# Exploring a minibinder's interface with a DUF4258 protein

The target is a bacterial protein containing a DUF4258 domain. Its binding site is a largely helical surface bordered by strands and loops.

Target sequence: MKKEIIYTTHLQLRIKLRDIPYKLPQKICEEAEERYFDSKTNYSVAVDNIYYKGKIREMVVVYQETIDKIEIVTIHPLKIDEKLSKIKNRRWIKK

Starting minibinder, 91 residues: NNAELARRLRRILEGLTEKATDPATAESYEQRLIEEMPAVDSKSARKKEILDRILSRASRVYAEKTGKPTGDADDDVSDDELDALFAALAQ

This is the structural model for those sequences.
């Protein structure tokens, strides 16, 4: 059974300001192969390569999954060294 | 009117910071920020950048009040920088 996807108020504001297509966070959350668990927040992370503002960018989606729904709380372009830093600090644990 | 927009946004951010004592109230203030977005010229990349930086403070406070992590909390601005951003928005 497909889980319901919910956008937080924060996510909706940020996608408008950052010119991110409204359905992109959901698409990444459903389709990304690269996944992590964030040990600091206990939220899940999906990363995907998306054409964004003229070039291919790694985009990061942060979400929480419960038995019947998925709540997406933020999306941002991956910053230089962010992935390496978070893996080195044992924040992002590969799923 | 940019000056009015800046005053309304500052008041909402102050409310989020000082008056939101539970997650539902914090969500309400965040919704008020969304309601101000139609007043922003969407073709102004500079205004969007200024707003995004102002919202770095809102993201940190929202995360603290609701327990919901945001990627933007690491990019919070100083109080002096926040004042400068509101001044730039008002022009």
């Amino acid at each position: 059974m497909k889980k319901e996807i919910i956008y937080t108020t924060h996510l909706q504001l940020r996608i408008k300001l950052r010119d991110i297509p409204y359905k992109l966070p959901q698409k990444i959350c459903e389709e990304a192969e690269e996944r992590y668990f964030d040990s600091k927040t206990n939220y899940s992370v999906a990363v995907d390569n998306i054409y964004y503002k003229g070039k291919i960018r790694e985009m990061v989606v942060v979400y929480q999954e419960t038995i019947d729904k998925i709540e997406i709380v933020t999306i941002h372009p991956l910053k230089i060294d962010e992935k390496l830093s978070k893996i080195k600090n044992r924040r992002w644990i590969k799923k | 009117n940019n000056a009015e927009l800046a005053r309304r946004l500052r008041r909402i951010l102050e409310g989020l910071t000082e008056k939101a004592t539970d997650p539902a109230t914090a969500e309400s203030y965040e919704q008020r920020l969304i309601e101000e977005m139609p007043a922003v010229d969407s073709k102004s990349a500079r205004k969007k950048e200024i707003l995004d930086r102002i919202l770095s403070r809102a993201s940190r406070v929202y995360a603290e009040k609701t327990g919901k992590p945001t990627g933007d909390a690491d990019d919070d601005v100083s109080d002096d920088e926040l004042d400068a951003l509101f001044a730039a928005l008002a022009q």

On the target, Leu13 and Leu17 offer nonpolar surface amid His10, Arg14, Lys16 and Arg18, while Tyr43 lies on a strand and Lys79 in a loop. All structures and binding outcomes here come from computation, not measurement.

## Asp72Trp

Binder Asp72, in a loop, forms salt bridges with target Arg14 and Arg18. True or false: would Asp72Trp boost affinity?

Prediction: False; computed affinity stays level, and the starting design is kept. The tryptophan only grazes target Thr74 and His76, so these salt bridges appear dispensable.

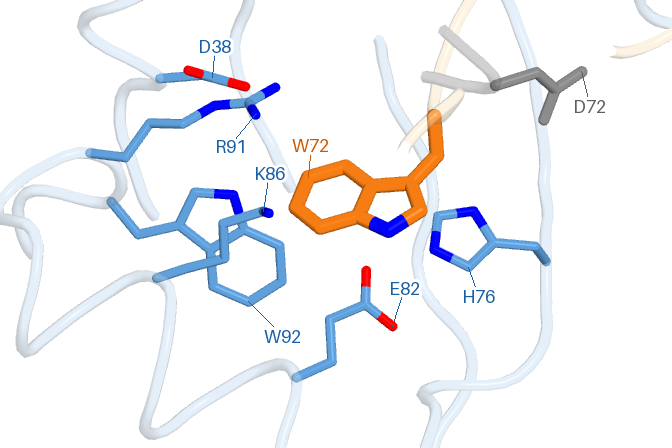
Asp72Trp near target His76, Lys86 and Arg91, with the old binder overlaid on the new pose, the old side chain gray, the new one orange and target residues blue. Only one of the repeated predictions is pictured each time, with dashes for its possible hydrogen bonds; the discussion ignores those that don't recur across predictions.

## Lys48Ile

Binder Lys48, in helix 3, pairs with target Asp19. If Lys48Ile were the only difference, would binding remain the same?

Prediction: Yes, modelled binding is about the same. Ile48 brushes target Leu17. Elsewhere the binder gains contacts with target Lys16 and Asp19 and loses a backbone hydrogen bond to Arg14, changes that may balance out.

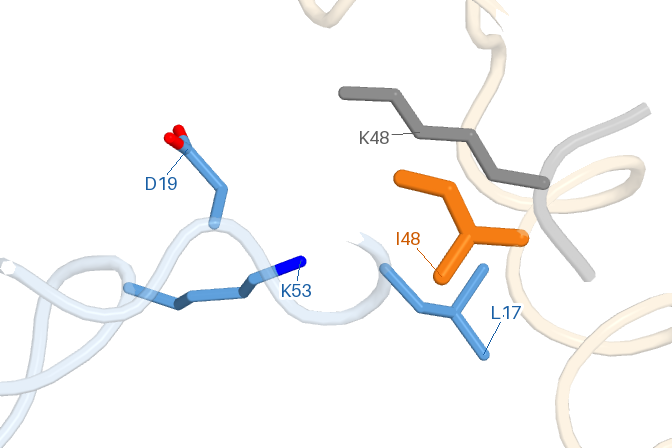
Lys48Ile beside target Leu17 and Asp19.

## Ser56Ala

Binder Ser56, in helix 3, just reaches target Arg14. Does Ser56Ala leave binding better or worse?

Prediction: Neither; computed binding looks about equal. Alanine makes no lasting contact, suggesting that the hydroxyl contributes little in this design.

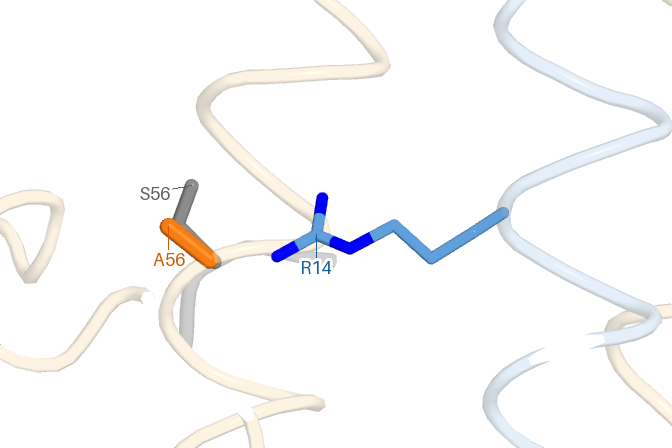
Ser56Ala near target Arg14.

## Ile34Asn

Binder Ile34, in helix 2, rests against target Thr9 and Leu13. Does Ile34Asn compromise binding?

Prediction: No, modelled binding is intact, though no better. Asparagine keeps both contacts and hydrogen-bonds to target Lys16, perhaps compensating for its smaller nonpolar surface.

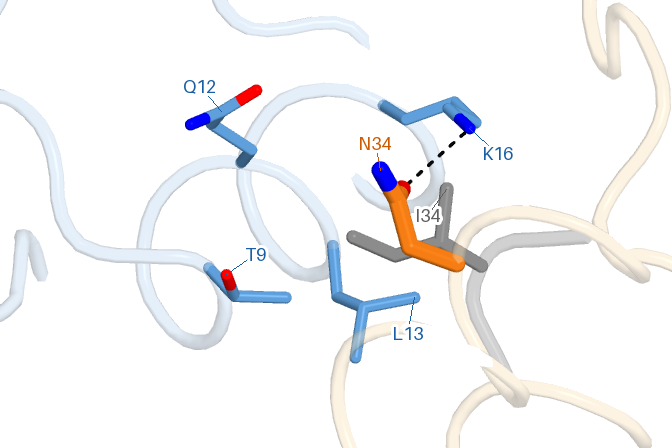
Ile34Asn among target Thr9, Leu13 and Lys16.

## Lys48Leu

Leucine replaces the binder lysine that pairs with target Asp19. True or false: would Lys48Leu raise affinity?

Prediction: False; expected affinity stays level. Leu48 skims target Leu17, and binder Thr70 gains a backbone hydrogen bond to target Thr74. The salt bridge again seems replaceable.

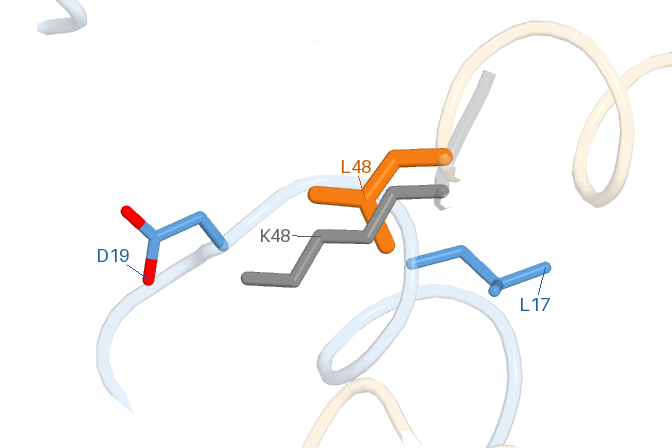
Lys48Leu beside target Leu17 and Asp19.

## Lys48Ala

Alanine removes both the charge facing target Asp19 and most of the side chain. With Lys48Ala alone, would binding remain the same?

Prediction: Yes, computed binding holds. Ala48 has only glancing contact with target Leu17. Apparently neither charge nor bulk matters much here.

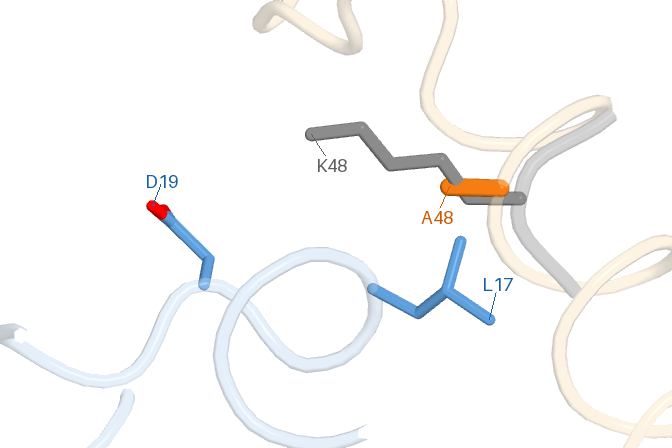
Lys48Ala with target Leu17 and Asp19.

## Asp75Leu

Binder Asp75, in a loop, forms a salt bridge with target Lys79. Is binding better or worse with Asp75Leu?

Prediction: Neither; modelled binding is about equal. Leucine lies against the same lysine, possibly trading charge attraction for nonpolar contact.

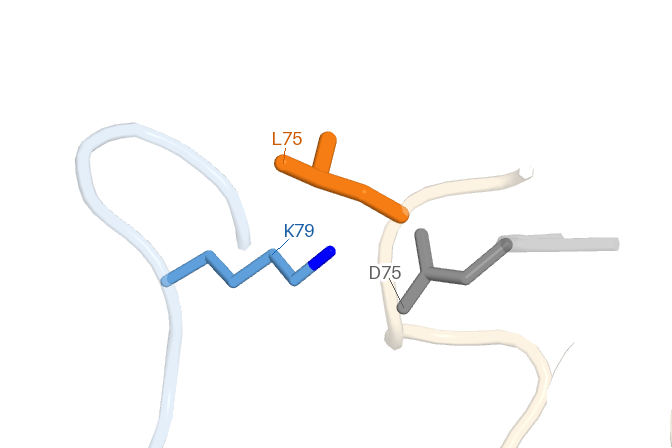
Asp75Leu beside target Lys79.

## Glu30Lys/Ser59Lys

Binder Glu30, in helix 2, hydrogen-bonds to target His10, and binder Ser59, in helix 3, to target Arg14. Does Glu30Lys/Ser59Lys compromise binding?

Prediction: Yes, predicted binding is far worse, and the pair is dropped. The binder cannot be placed reliably, so its contacts are unknown. Repulsion from this basic site is plausible, but neither lysine can be singled out.

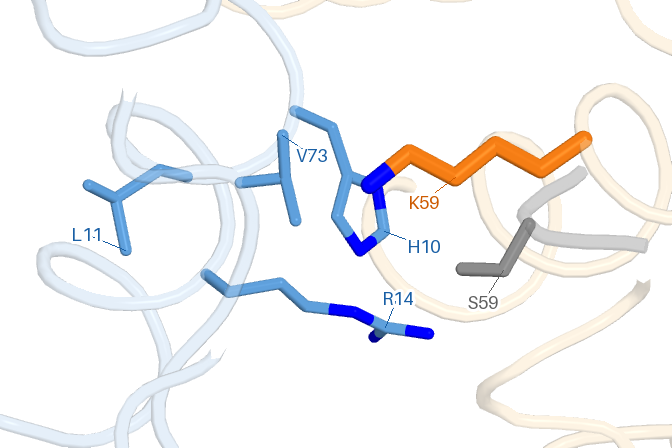
Ser59Lys, overlaid on the earlier design's pose, near target His10 and Arg14.

## Glu30Ser/Ser59Tyr

The same binder positions, bonded to target His10 and Arg14, now take neutral side chains. True or false: would Glu30Ser/Ser59Tyr boost affinity?

Prediction: False; computed affinity stays level. Ser30 has no stable partner, while Tyr59 leans on target His10. The original hydrogen bonds seem optional, which supports added positive charge as the trouble with the lysine pair.

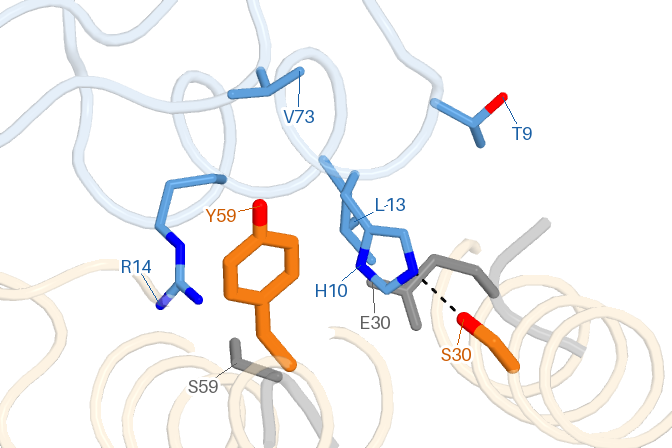
Glu30Ser/Ser59Tyr around target His10, Leu13 and Arg14.

## Ala45Pro

Binder Ala45, in helix 3, makes no persistent target contact. If Ala45Pro were the only change, would binding remain the same?

Prediction: Yes, modelled binding is much the same. Proline also stays clear of the target, and its rigid ring is probably tolerated this early in the helix.

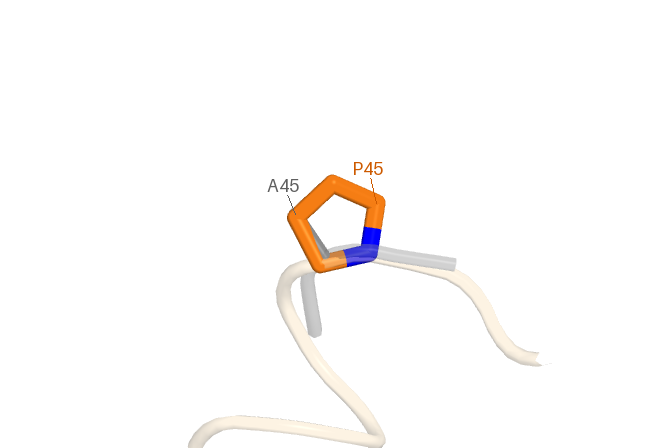
Ala45Pro, with no target residue close enough to draw.

## Asp75Ala

Alanine removes the binder carboxylate paired with target Lys79. Does Asp75Ala leave binding better or worse?

Prediction: Neither; computed binding is similar, and the starting design remains the best design so far. Ala75 loses touch with the target, and binder Asp52 loses its backbone hydrogen bond to target Arg14. As with leucine, the aspartate's salt bridge seems to add little.

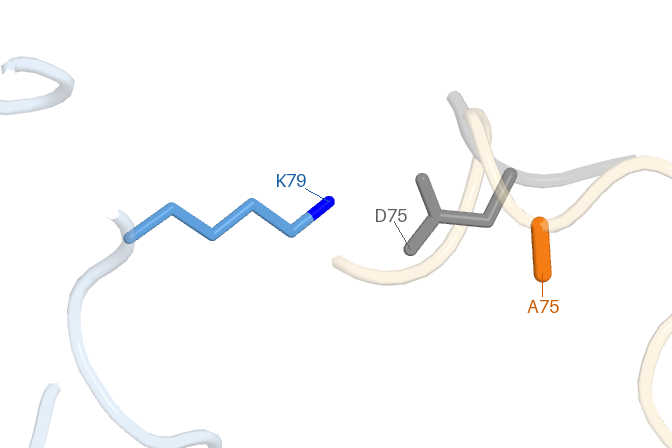
Asp75Ala near target Lys79.

## Glu30Tyr/Asp75Glu

Binder Glu30 hydrogen-bonds to target His10, while binder Asp75 pairs with target Lys79. Does Glu30Tyr/Asp75Glu compromise binding?

Prediction: It doesn't; it strengthens predicted binding, and both edits are carried forward. Tyr30 keeps the histidine bond, Glu75 bridges to target Arg14 and Arg18, and binder Pro69 gains a backbone hydrogen bond to target Tyr43. Glutamate's longer reach may help, but neither edit is tested alone.

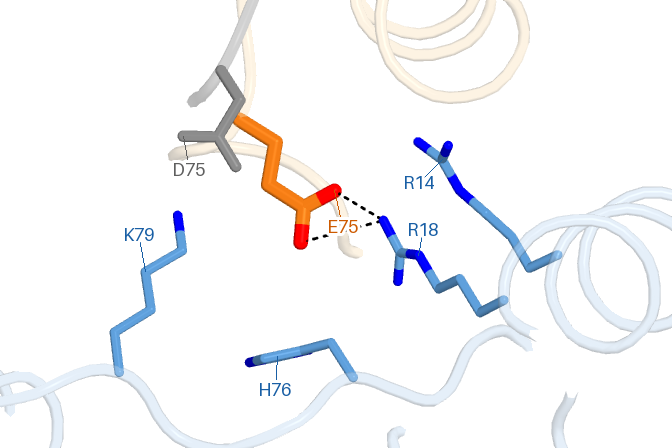
Asp75Glu with target Arg14, Arg18 and Lys79.

## Asp52Thr

Binder Asp52, in helix 3, forms salt bridges with target Arg14 and Arg18, makes a backbone hydrogen bond to Arg14 and nestles against Leu17 and Arg18. True or false: would Asp52Thr raise affinity?

Prediction: False; expected affinity falls sharply, so aspartate stays. No dependable pose emerges. Neutral, branched threonine probably cannot replace a carboxylate that engages both arginines.

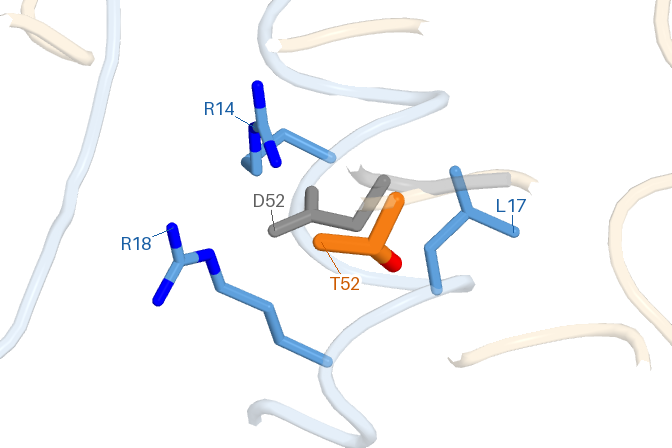
Asp52Thr with target Arg14, Leu17 and Arg18.

## Ser56Asp

In the best design so far, binder Ser56 hydrogen-bonds to target Arg14. If Ser56Asp were the only difference, would binding remain the same?

Prediction: No, modelled binding increases, and the edit is kept. Asp56 forms a salt bridge with that arginine, while binder Ala73 and Glu75 gain contacts with target Lys79, including a salt bridge from the glutamate. Since alanine here changes little in the starting design, the negative charge is the likely benefit.

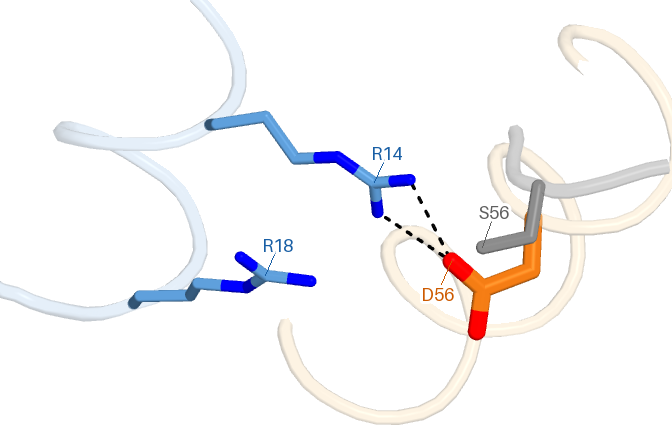
Ser56Asp near target Arg14 and Arg18.

## Asp52Glu/Gly71Leu

Binder Asp52 engages target Arg14, Leu17 and Arg18, while Gly71, in the binder's loop, grazes target Tyr43, Val62 and Thr74. Is binding better or worse with Asp52Glu/Gly71Leu?

Prediction: Worse; computed binding declines, and neither edit is kept. Glu52 preserves the aspartate's contacts, and Leu71 meets target Tyr43 and Val73. Despite gains at target Thr9 and Arg18, binder Pro69 loses its hydrogen bond to target Tyr43, and binder Ala73 leaves target His76 and Lys79. A shifted loop may explain the decline, though either edit could be responsible.

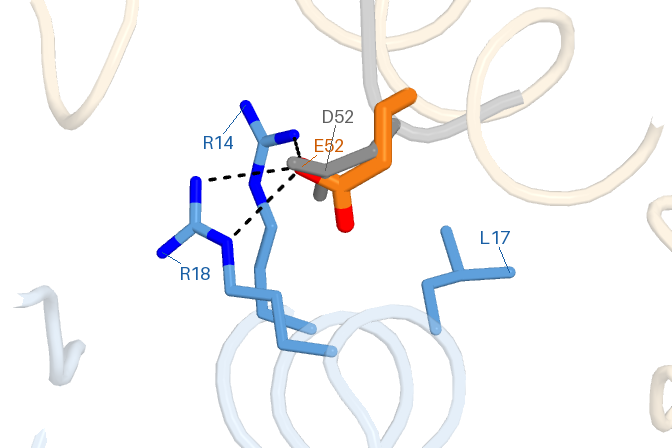
Asp52Glu among target Arg14, Leu17 and Arg18.

## Pro38Ser

Binder Pro38, in helix 2, sits against target Leu13. Does Pro38Ser compromise binding?

Prediction: It doesn't; predicted binding strengthens, and serine is carried forward. Binder Ser38 and Val40 make backbone hydrogen bonds to target Lys16. Binder Gln31 and Ile34 gain contacts with target Thr9, although binder Pro69 no longer rests on target Tyr43. Removing proline's constraint may let the helix settle against the target.

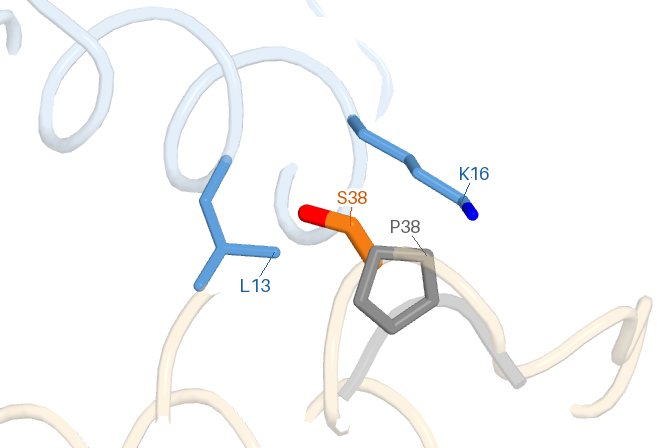
Pro38Ser beside target Leu13 and Lys16.

## Tyr30Asn/Gly71Met

Binder Tyr30 hydrogen-bonds to target His10, and binder Gly71 lightly touches target Tyr43, Val62, Thr74 and His76. True or false: would Tyr30Asn/Gly71Met boost affinity?

Prediction: False; computed affinity stays level, and the pair is set aside. Asn30 has no lasting contact, while Met71 fits against target His10, Tyr43 and Val73. This packing may offset the lost hydrogen bonds to target Thr9, His10 and Tyr43.

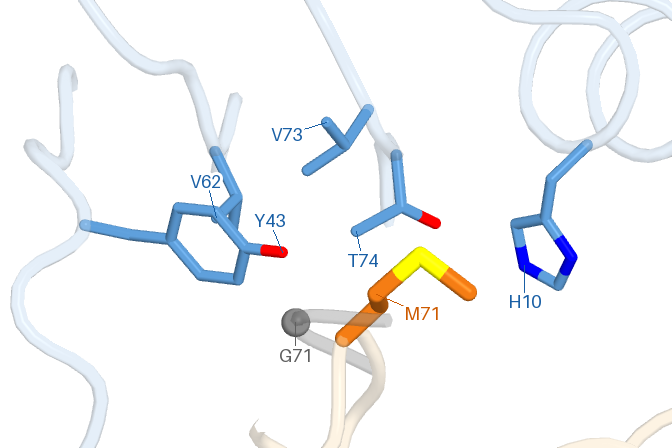
Gly71Met among target His10, Tyr43 and Val73.

## What this target wants from a binder

The best design overall carries Glu30Tyr/Pro38Ser/Ser56Asp/Asp75Glu. It is predicted to bind far better than the start, with a confidently modelled interface.

Final sequence: NNAELARRLRRILEGLTEKATDPATAESYYQRLIEEMSAVDSKSARKKEILDRILDRASRVYAEKTGKPTGDADEDVSDDELDALFAALAQ

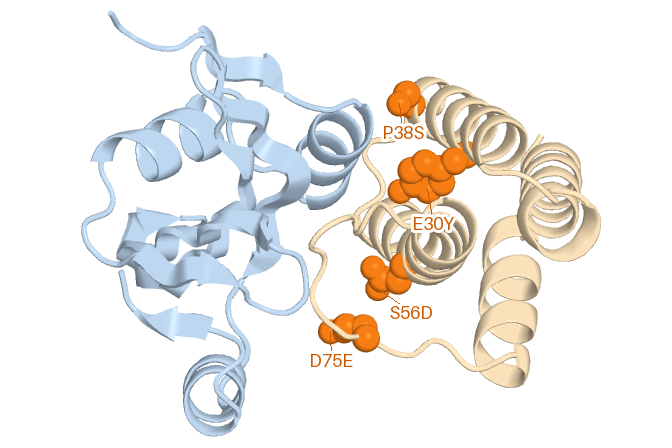
The final complex, with the target pale blue, the binder pale orange and side chains that differ from the start as orange spheres.

The predictions favor acidic side chains facing the target's arginines, especially binder Asp52 against Arg14 and Arg18, and binder Asp56 against Arg14. In the binder's loop, Asp72, Asp74 and Glu75 pair with target Arg14, Arg91 and Lys79 respectively. The starting design tolerates losing the charge at 72 or 75, however, and Glu75's benefit is seen only together with Tyr30.

Binder Ile34, Met37, Leu51 and Leu55 cover target Leu13 and Leu17 with nonpolar side chains, though asparagine also serves at 34 and the others are untested. At binder position 38, the predictions prefer serine to proline, with backbone hydrogen bonds to target Lys16. Binder positions 45 and 48 accept the replacements tried without gain.

The predictions argue against replacing binder Asp52 with threonine, combining Asp52Glu with Gly71Leu, or placing lysines at both 30 and 59, facing a site already rich in positive charge.